# Mutating a nanobody against a DUF2470 protein

Our target is a DUF2470 domain-containing protein from an Acidobacteriota bacterium.

Target sequence: MTDFEDRIRRMAREAMVELGRDGVEIADVVEPPGADYCVISFTDENVRPIEIPKPLGAGESQELDEIRRALQYRFGT

Starting nanobody, numbered sequentially along the chain: QVQLQESGGGLVQAGGSLRLSCAASGSTLSDYNVGWYRQAPGKQRELVAVIMRGITFYADSVKGRFTISRDNAKNTVYLQMDSLRPEDTAVYYCNAYRDGYYGEDYWGQGTQVTVSS

Modelled complex:
């Protein structure tokens, strides 16, 4: 697991806790080669994977904002 | 708007194979993540496989037996099901989705797969 993947996993776990969805466990973070996104998969096989956009040149603050936003749209009430 | 139509279901003996198709109209399916789900009577709908840009995901129960693929020229996604077992018996549904502010979620009507011993 790369430093990027570790960072994304930690941010996503924190975002899921903020959403009250800490029961939805993250299985994997995948960064396809050359992609402008990463993919988060979940240990519950019935929860489909999600693409997280990552604009070129994005910093860690922007990554966190994208993760929160994407997870909010998927899991928010 | 995307409209999805599944086909290719039927009755097959255990150990046999089927190929399911999910054909789309109204939009280009390559812009979407596409999943196959299944639901047996009295059970919860479960995710079987997902094809995304450059990556695929499979439920553990079907790994090595099922293959999801995409034919962009035909605007169609396939589920090749090999080594079928009676527990694969279910209605199979195609789902096209994408997340984000303009998130979309479309479902087909389903196709029945019955695996006899």

Every structure and outcome here is a computer prediction, not a laboratory measurement.

## Phe57 to His, Gly100 to Arg

We begin with the starting nanobody as the reference, our best design so far. Its Phe57, in CDR2, lies against the target's Val39, Ser41 and Pro49, while Gly100, in CDR3, grazes the target's Tyr73. The first candidate substitutes His and Arg, and its predicted affinity falls. His57 keeps only Pro49, and Arg100 makes just glancing contact. A smaller, polar ring may cover this patch poorly, though either mutation could be responsible.

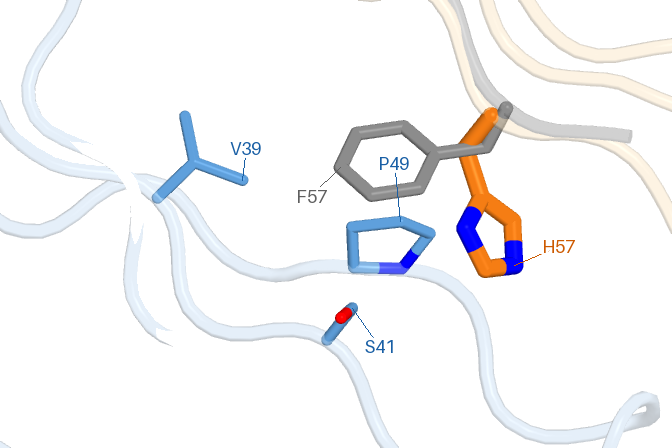
Phe57 to His beside target Val39, Ser41 and Pro49, with the old side chain gray, the new one orange and target residues blue. Dashes in these pictures mark polar contacts in a single prediction; only those that persist from model to model count as bonds in the text.

## Ile55 to Gly, Tyr97 to Phe

The binder's Ile55 touches target Val30. Its Tyr97 rests on target Arg48 and hydrogen-bonds to the backbone of Pro49. With Gly and Phe there, the binder ends up binding worse in the model. Gly55 has no steady partner, and Phe97 keeps Arg48 but lacks the hydroxyl for that bond. Either loss could matter.

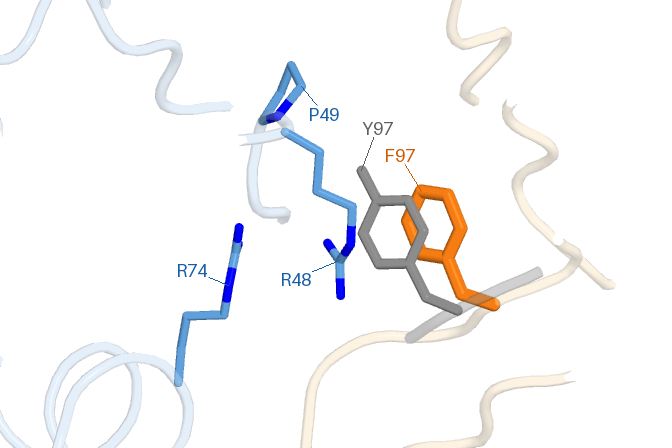
Tyr97 to Phe, with target Arg48, Pro49 and Arg74.

## Asn95 to Tyr, Asp99 to Asn

In CDR3, Asn95 hydrogen-bonds to target Arg48, while Asp99 touches target Ile50 and forms a salt bridge with Arg74. Following both mutations, predicted binding is far weaker. The model cannot place this candidate reliably, so added bulk and lost charge remain only suspects.

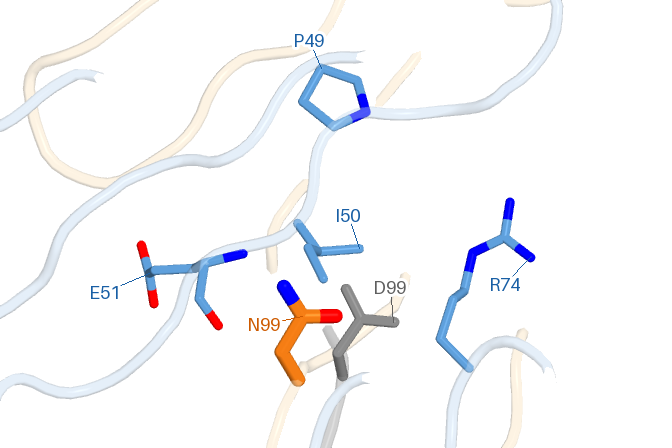
Asp99 to Asn, with target Pro49, Ile50, Glu51 and Arg74.

## Phe57 to Leu

We return to the ring covering target Val39, Ser41 and Pro49. Once Leu replaces it, the predicted interaction is undermined. Like His, Leu retains only Pro49. Being hydrophobic is apparently not enough: this patch seems to need Phe's broad face.

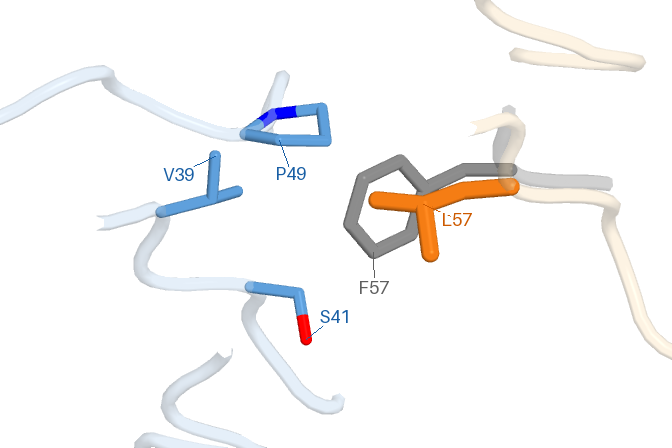
Phe57 to Leu, with target Val39, Ser41 and Pro49.

## Asp99 to Ala, Asp105 to Pro

These binder aspartates form salt bridges with target Arg74 and Arg48, respectively. According to the structural model, changing them to Ala and Pro decreases binding. No dependable pose emerges. Losing both charges is a plausible cause, and proline may also distort the loop.

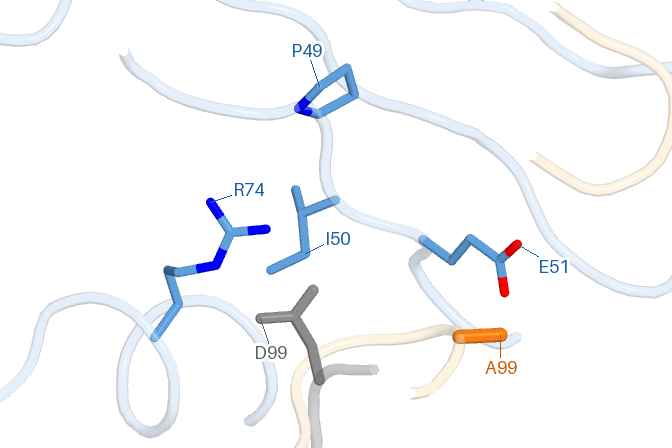
Asp99 to Ala, overlaid on the earlier design's pose, with target Pro49, Ile50, Glu51 and Arg74.

## Tyr97 to His, Asp99 to Ser

The binder's Tyr97 meets target Arg48 and Pro49, and its Asp99 meets target Ile50 and Arg74. The His and Ser candidate is predicted to bind less strongly. Its position is uncertain, but a smaller ring and a missing charge could each loosen CDR3's hold.

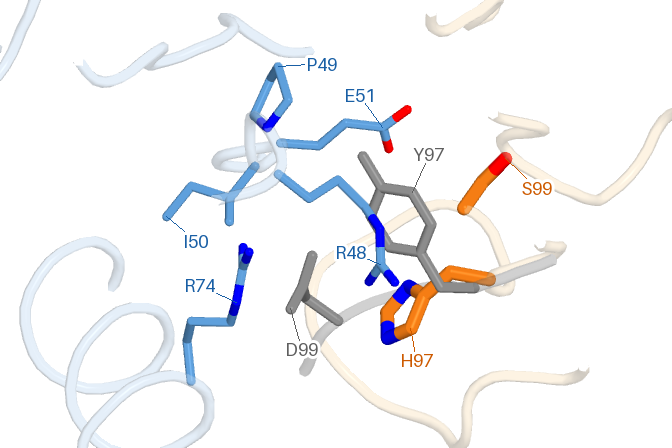
Tyr97 to His and Asp99 to Ser, with target Arg48, Pro49, Ile50, Glu51 and Arg74.

## Asn33 to Asp, Ile55 to Phe

Asn33, in CDR1, brushes target Glu51, and the binder's Ile55 touches target Val30. These mutations make one acidic and the other aromatic, and predicted affinity holds about steady. Phe55 spreads onto target Val39 and Pro49, but the binder's Phe57 loses Val39 and Ser41, and Asp33 sits near Glu51's like charge. Gains and losses may cancel, so we keep the reference.

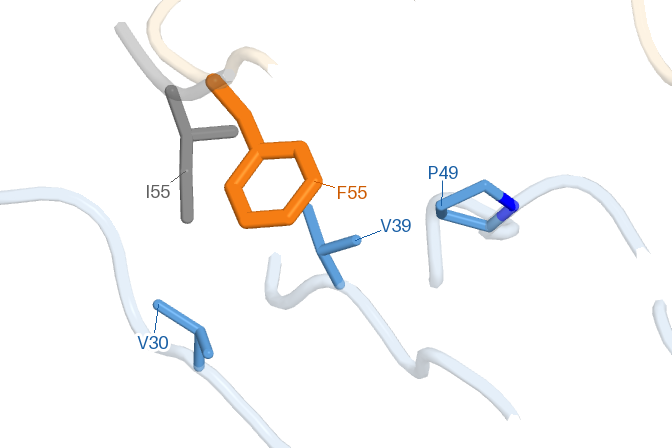
Ile55 to Phe, with target Val30, Val39 and Pro49.

## Asn33 to Tyr

As for putting Tyr where Asn33 skims target Glu51, the binder is expected to bind worse. Perhaps the ring is too bulky, but without a reliable pose, contacts cannot tell us.

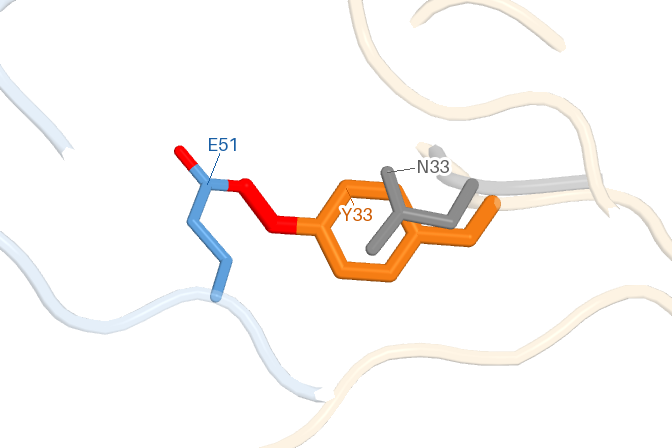
Asn33 to Tyr, with target Glu51.

## Ile55 to Val, Tyr97 to Trp

Here we shrink the side chain on target Val30 and enlarge the ring contacting target Arg48 and Pro49. Following these mutations, the binder is predicted to bind more strongly. Val55 touches both Val30 and Val39. Trp97 stays on Arg48 without the Pro49 hydrogen bond, and the binder's framework Tyr37 now meets Arg48 too. Aromatic faces suit arginine's flat, charged end, which may help, but we cannot divide the credit. This candidate becomes the reference.

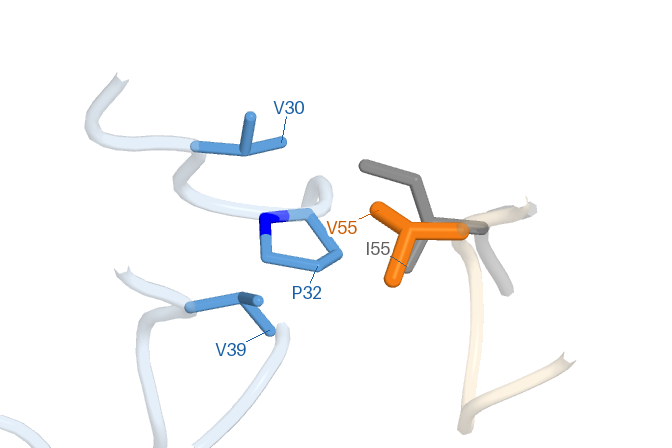
Ile55 to Val, with target Val30, Pro32 and Val39.

## Asp99 to Lys, Asp105 to Glu

Now we reverse the charge paired with target Arg74 and lengthen the acid paired with target Arg48. Once both mutations are made, the modelled interaction is severely undermined, leaving no trustworthy pose. Repulsion between Lys99 and Arg74 is plausible, though Glu105 may also fit poorly.

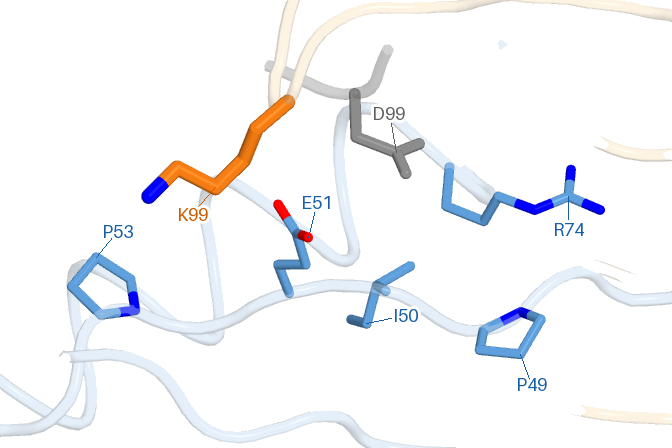
Asp99 to Lys, with target Pro49, Ile50, Glu51, Pro53 and Arg74.

## Tyr102 to Asp, Gly103 to Ala

Neither of these CDR3 residues has a steady partner on the target. According to the model, changing them to Asp and Ala increases binding. The new residues make no steady contact either, and the binder's Met52 and Asp60 lose packing against target Glu51 and Glu45, respectively. Contacts do not explain this gain. Both mutations join the reference.

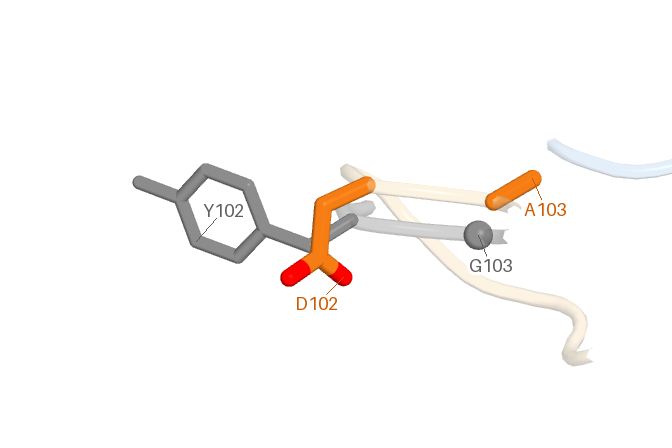
Tyr102 to Asp and Gly103 to Ala, with no target residue close enough to draw.

## Gly54 to Ala

Gly54, in CDR2, only just reaches the target's Pro32 and Tyr37. The Ala candidate is predicted to bind more strongly. Ala54 settles against Pro32 and the binder's Met52 regains target Glu51, although its Arg53 loses a backbone hydrogen bond to target Tyr37. The added methyl likely fills a small nonpolar gap, and we carry it into the reference.

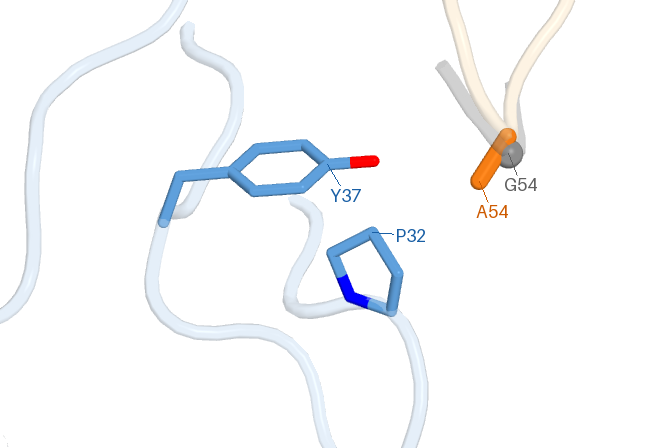
Gly54 to Ala, with target Pro32 and Tyr37.

## Tyr101 to Ile

The binder's Tyr101 leans on Tyr73, in a target helix. With Ile in its place, predicted affinity stays about level. Ile101 keeps the contact, suggesting that a sizeable nonpolar group can stand in for the ring. The reference retains Tyr.

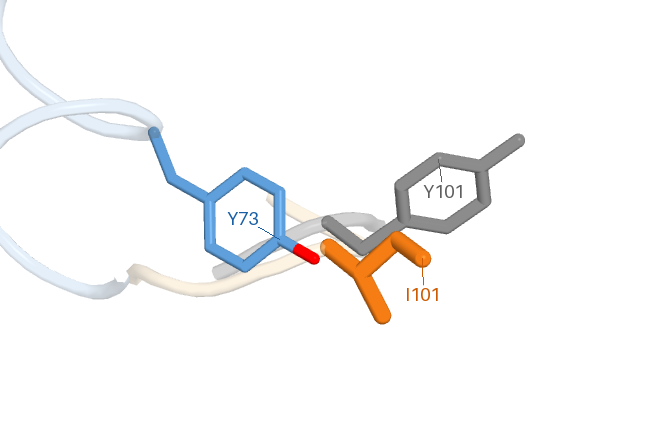
Tyr101 to Ile, with target Tyr73.

## Ala59 to Ser, Asp99 to Gln

The binder's Ala59 grazes target Glu45, while its Asp99 holds target Ile50 and Arg74. With Ser and Gln, the binder ends up binding far worse in the prediction. Ser59 still grazes Glu45, but Gln99 loses both partners and merely brushes target Glu51. Other contacts shift, with the binder's Asp102 pairing with target Arg48. Losing Asp99 seems the likelier cause, though it is not isolated.

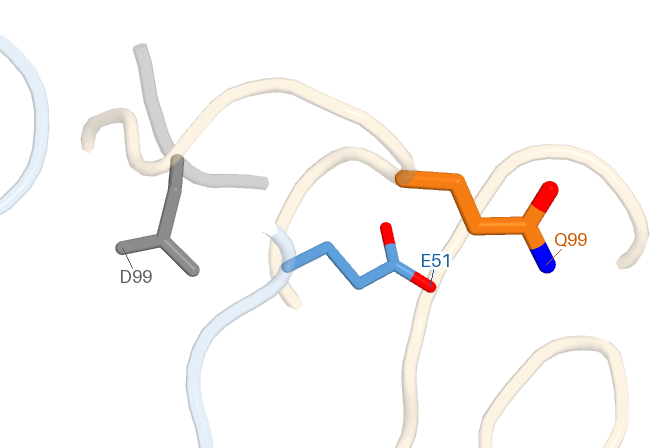
Asp99 to Gln, with the old binder overlaid on the new pose, beside target Glu51.

## Phe57 to Leu, Asp105 to Tyr

This candidate replaces the ring over target Val39, Ser41 and Pro49, along with the acid bridging to target Arg48. Following these mutations, computed binding is much weaker, and the pose is unresolved. Leu57 alone was unfavorable earlier, and losing a salt bridge may compound that.

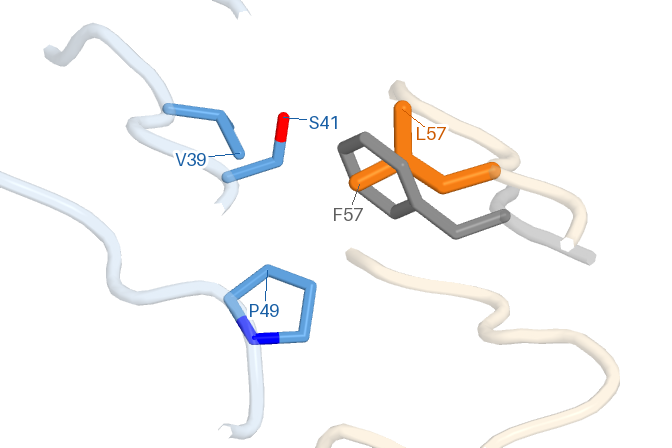
Phe57 to Leu, with target Val39, Ser41 and Pro49.

## Gly100 to Val, Tyr101 to Val

The binder's Gly100 skims target Tyr73, and its Tyr101 rests against it. Once both become Val, the predicted interaction is weakened. Yet Val100 gains a backbone hydrogen bond to Tyr73, and Val101 still touches it. Contacts offer no clear explanation, though adjacent branched residues might strain the loop.

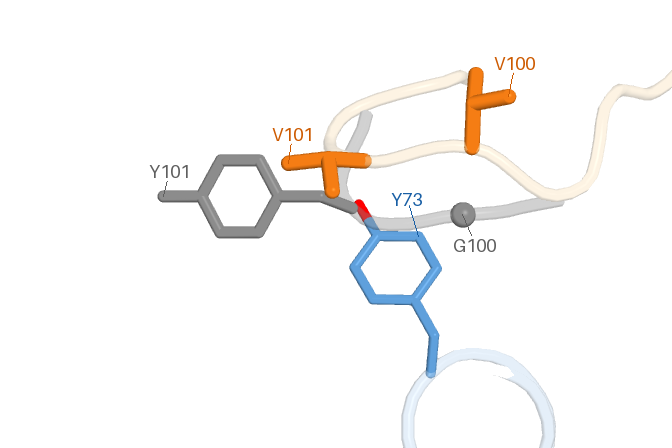
Gly100 to Val and Tyr101 to Val, with target Tyr73.

## Trp97 to Phe

The reference's Trp97 lies against target Arg48. According to the model, Phe here decreases binding. It still meets Arg48, but the binder's Tyr37 loses that arginine and its Val50 loses target Pro49. The larger ring seems to support the packing around it.

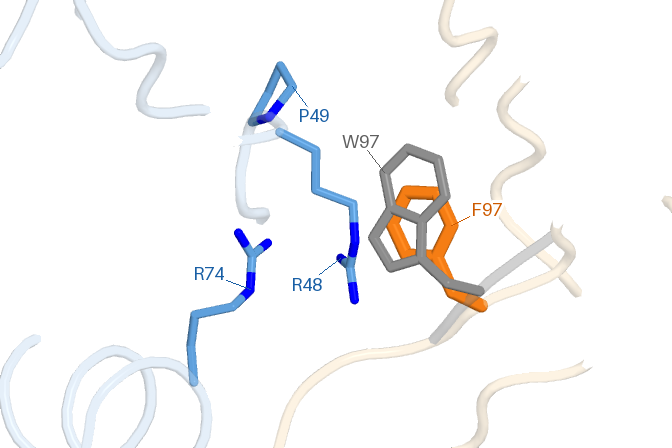
Trp97 to Phe, with target Arg48, Pro49 and Arg74.

## What this target wants

The best design carries Gly54 to Ala, Ile55 to Val, Tyr97 to Trp, Tyr102 to Asp and Gly103 to Ala. It has a confidently modelled interface and is predicted to bind far better than the starting nanobody.

Final sequence: QVQLQESGGGLVQAGGSLRLSCAASGSTLSDYNVGWYRQAPGKQRELVAVIMRAVTFYADSVKGRFTISRDNAKNTVYLQMDSLRPEDTAVYYCNAWRDGYDAEDYWGQGTQVTVSS

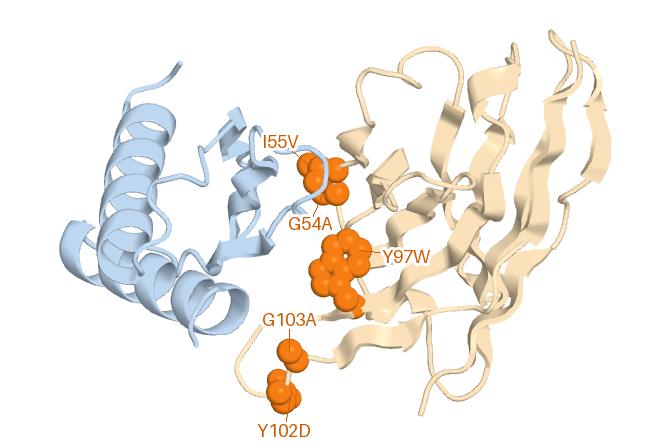
The final complex, with the target pale blue, the binder pale orange and the changed side chains as orange spheres.

In CDR2, the predictions favor fitted nonpolar side chains: Ala54 on target Pro32, Val55 on target Val30 and Val39, and Phe57 across target Val39, Ser41 and Pro49. The binder's Met52 and Arg53, never varied, add packing and a salt bridge to target Glu51.

In CDR3, they favor aromatic and acidic partners for the target's arginines. Trp97, Asn95 and Asp105 surround target Arg48, helped by framework Tyr37 and Leu47, while Asp99 pairs with target Arg74. Every candidate replacing either of those aspartates fares worse, though neither is ever changed alone. Binder position 101 accepts Tyr or Ile against target Tyr73, and the Asp102 and Ala103 pair is favored for reasons that remain unclear.

The predictions argue against giving up those salt bridges, shrinking the binder's rings at 57 or 97, placing Tyr at 33, or putting Val at both 100 and 101.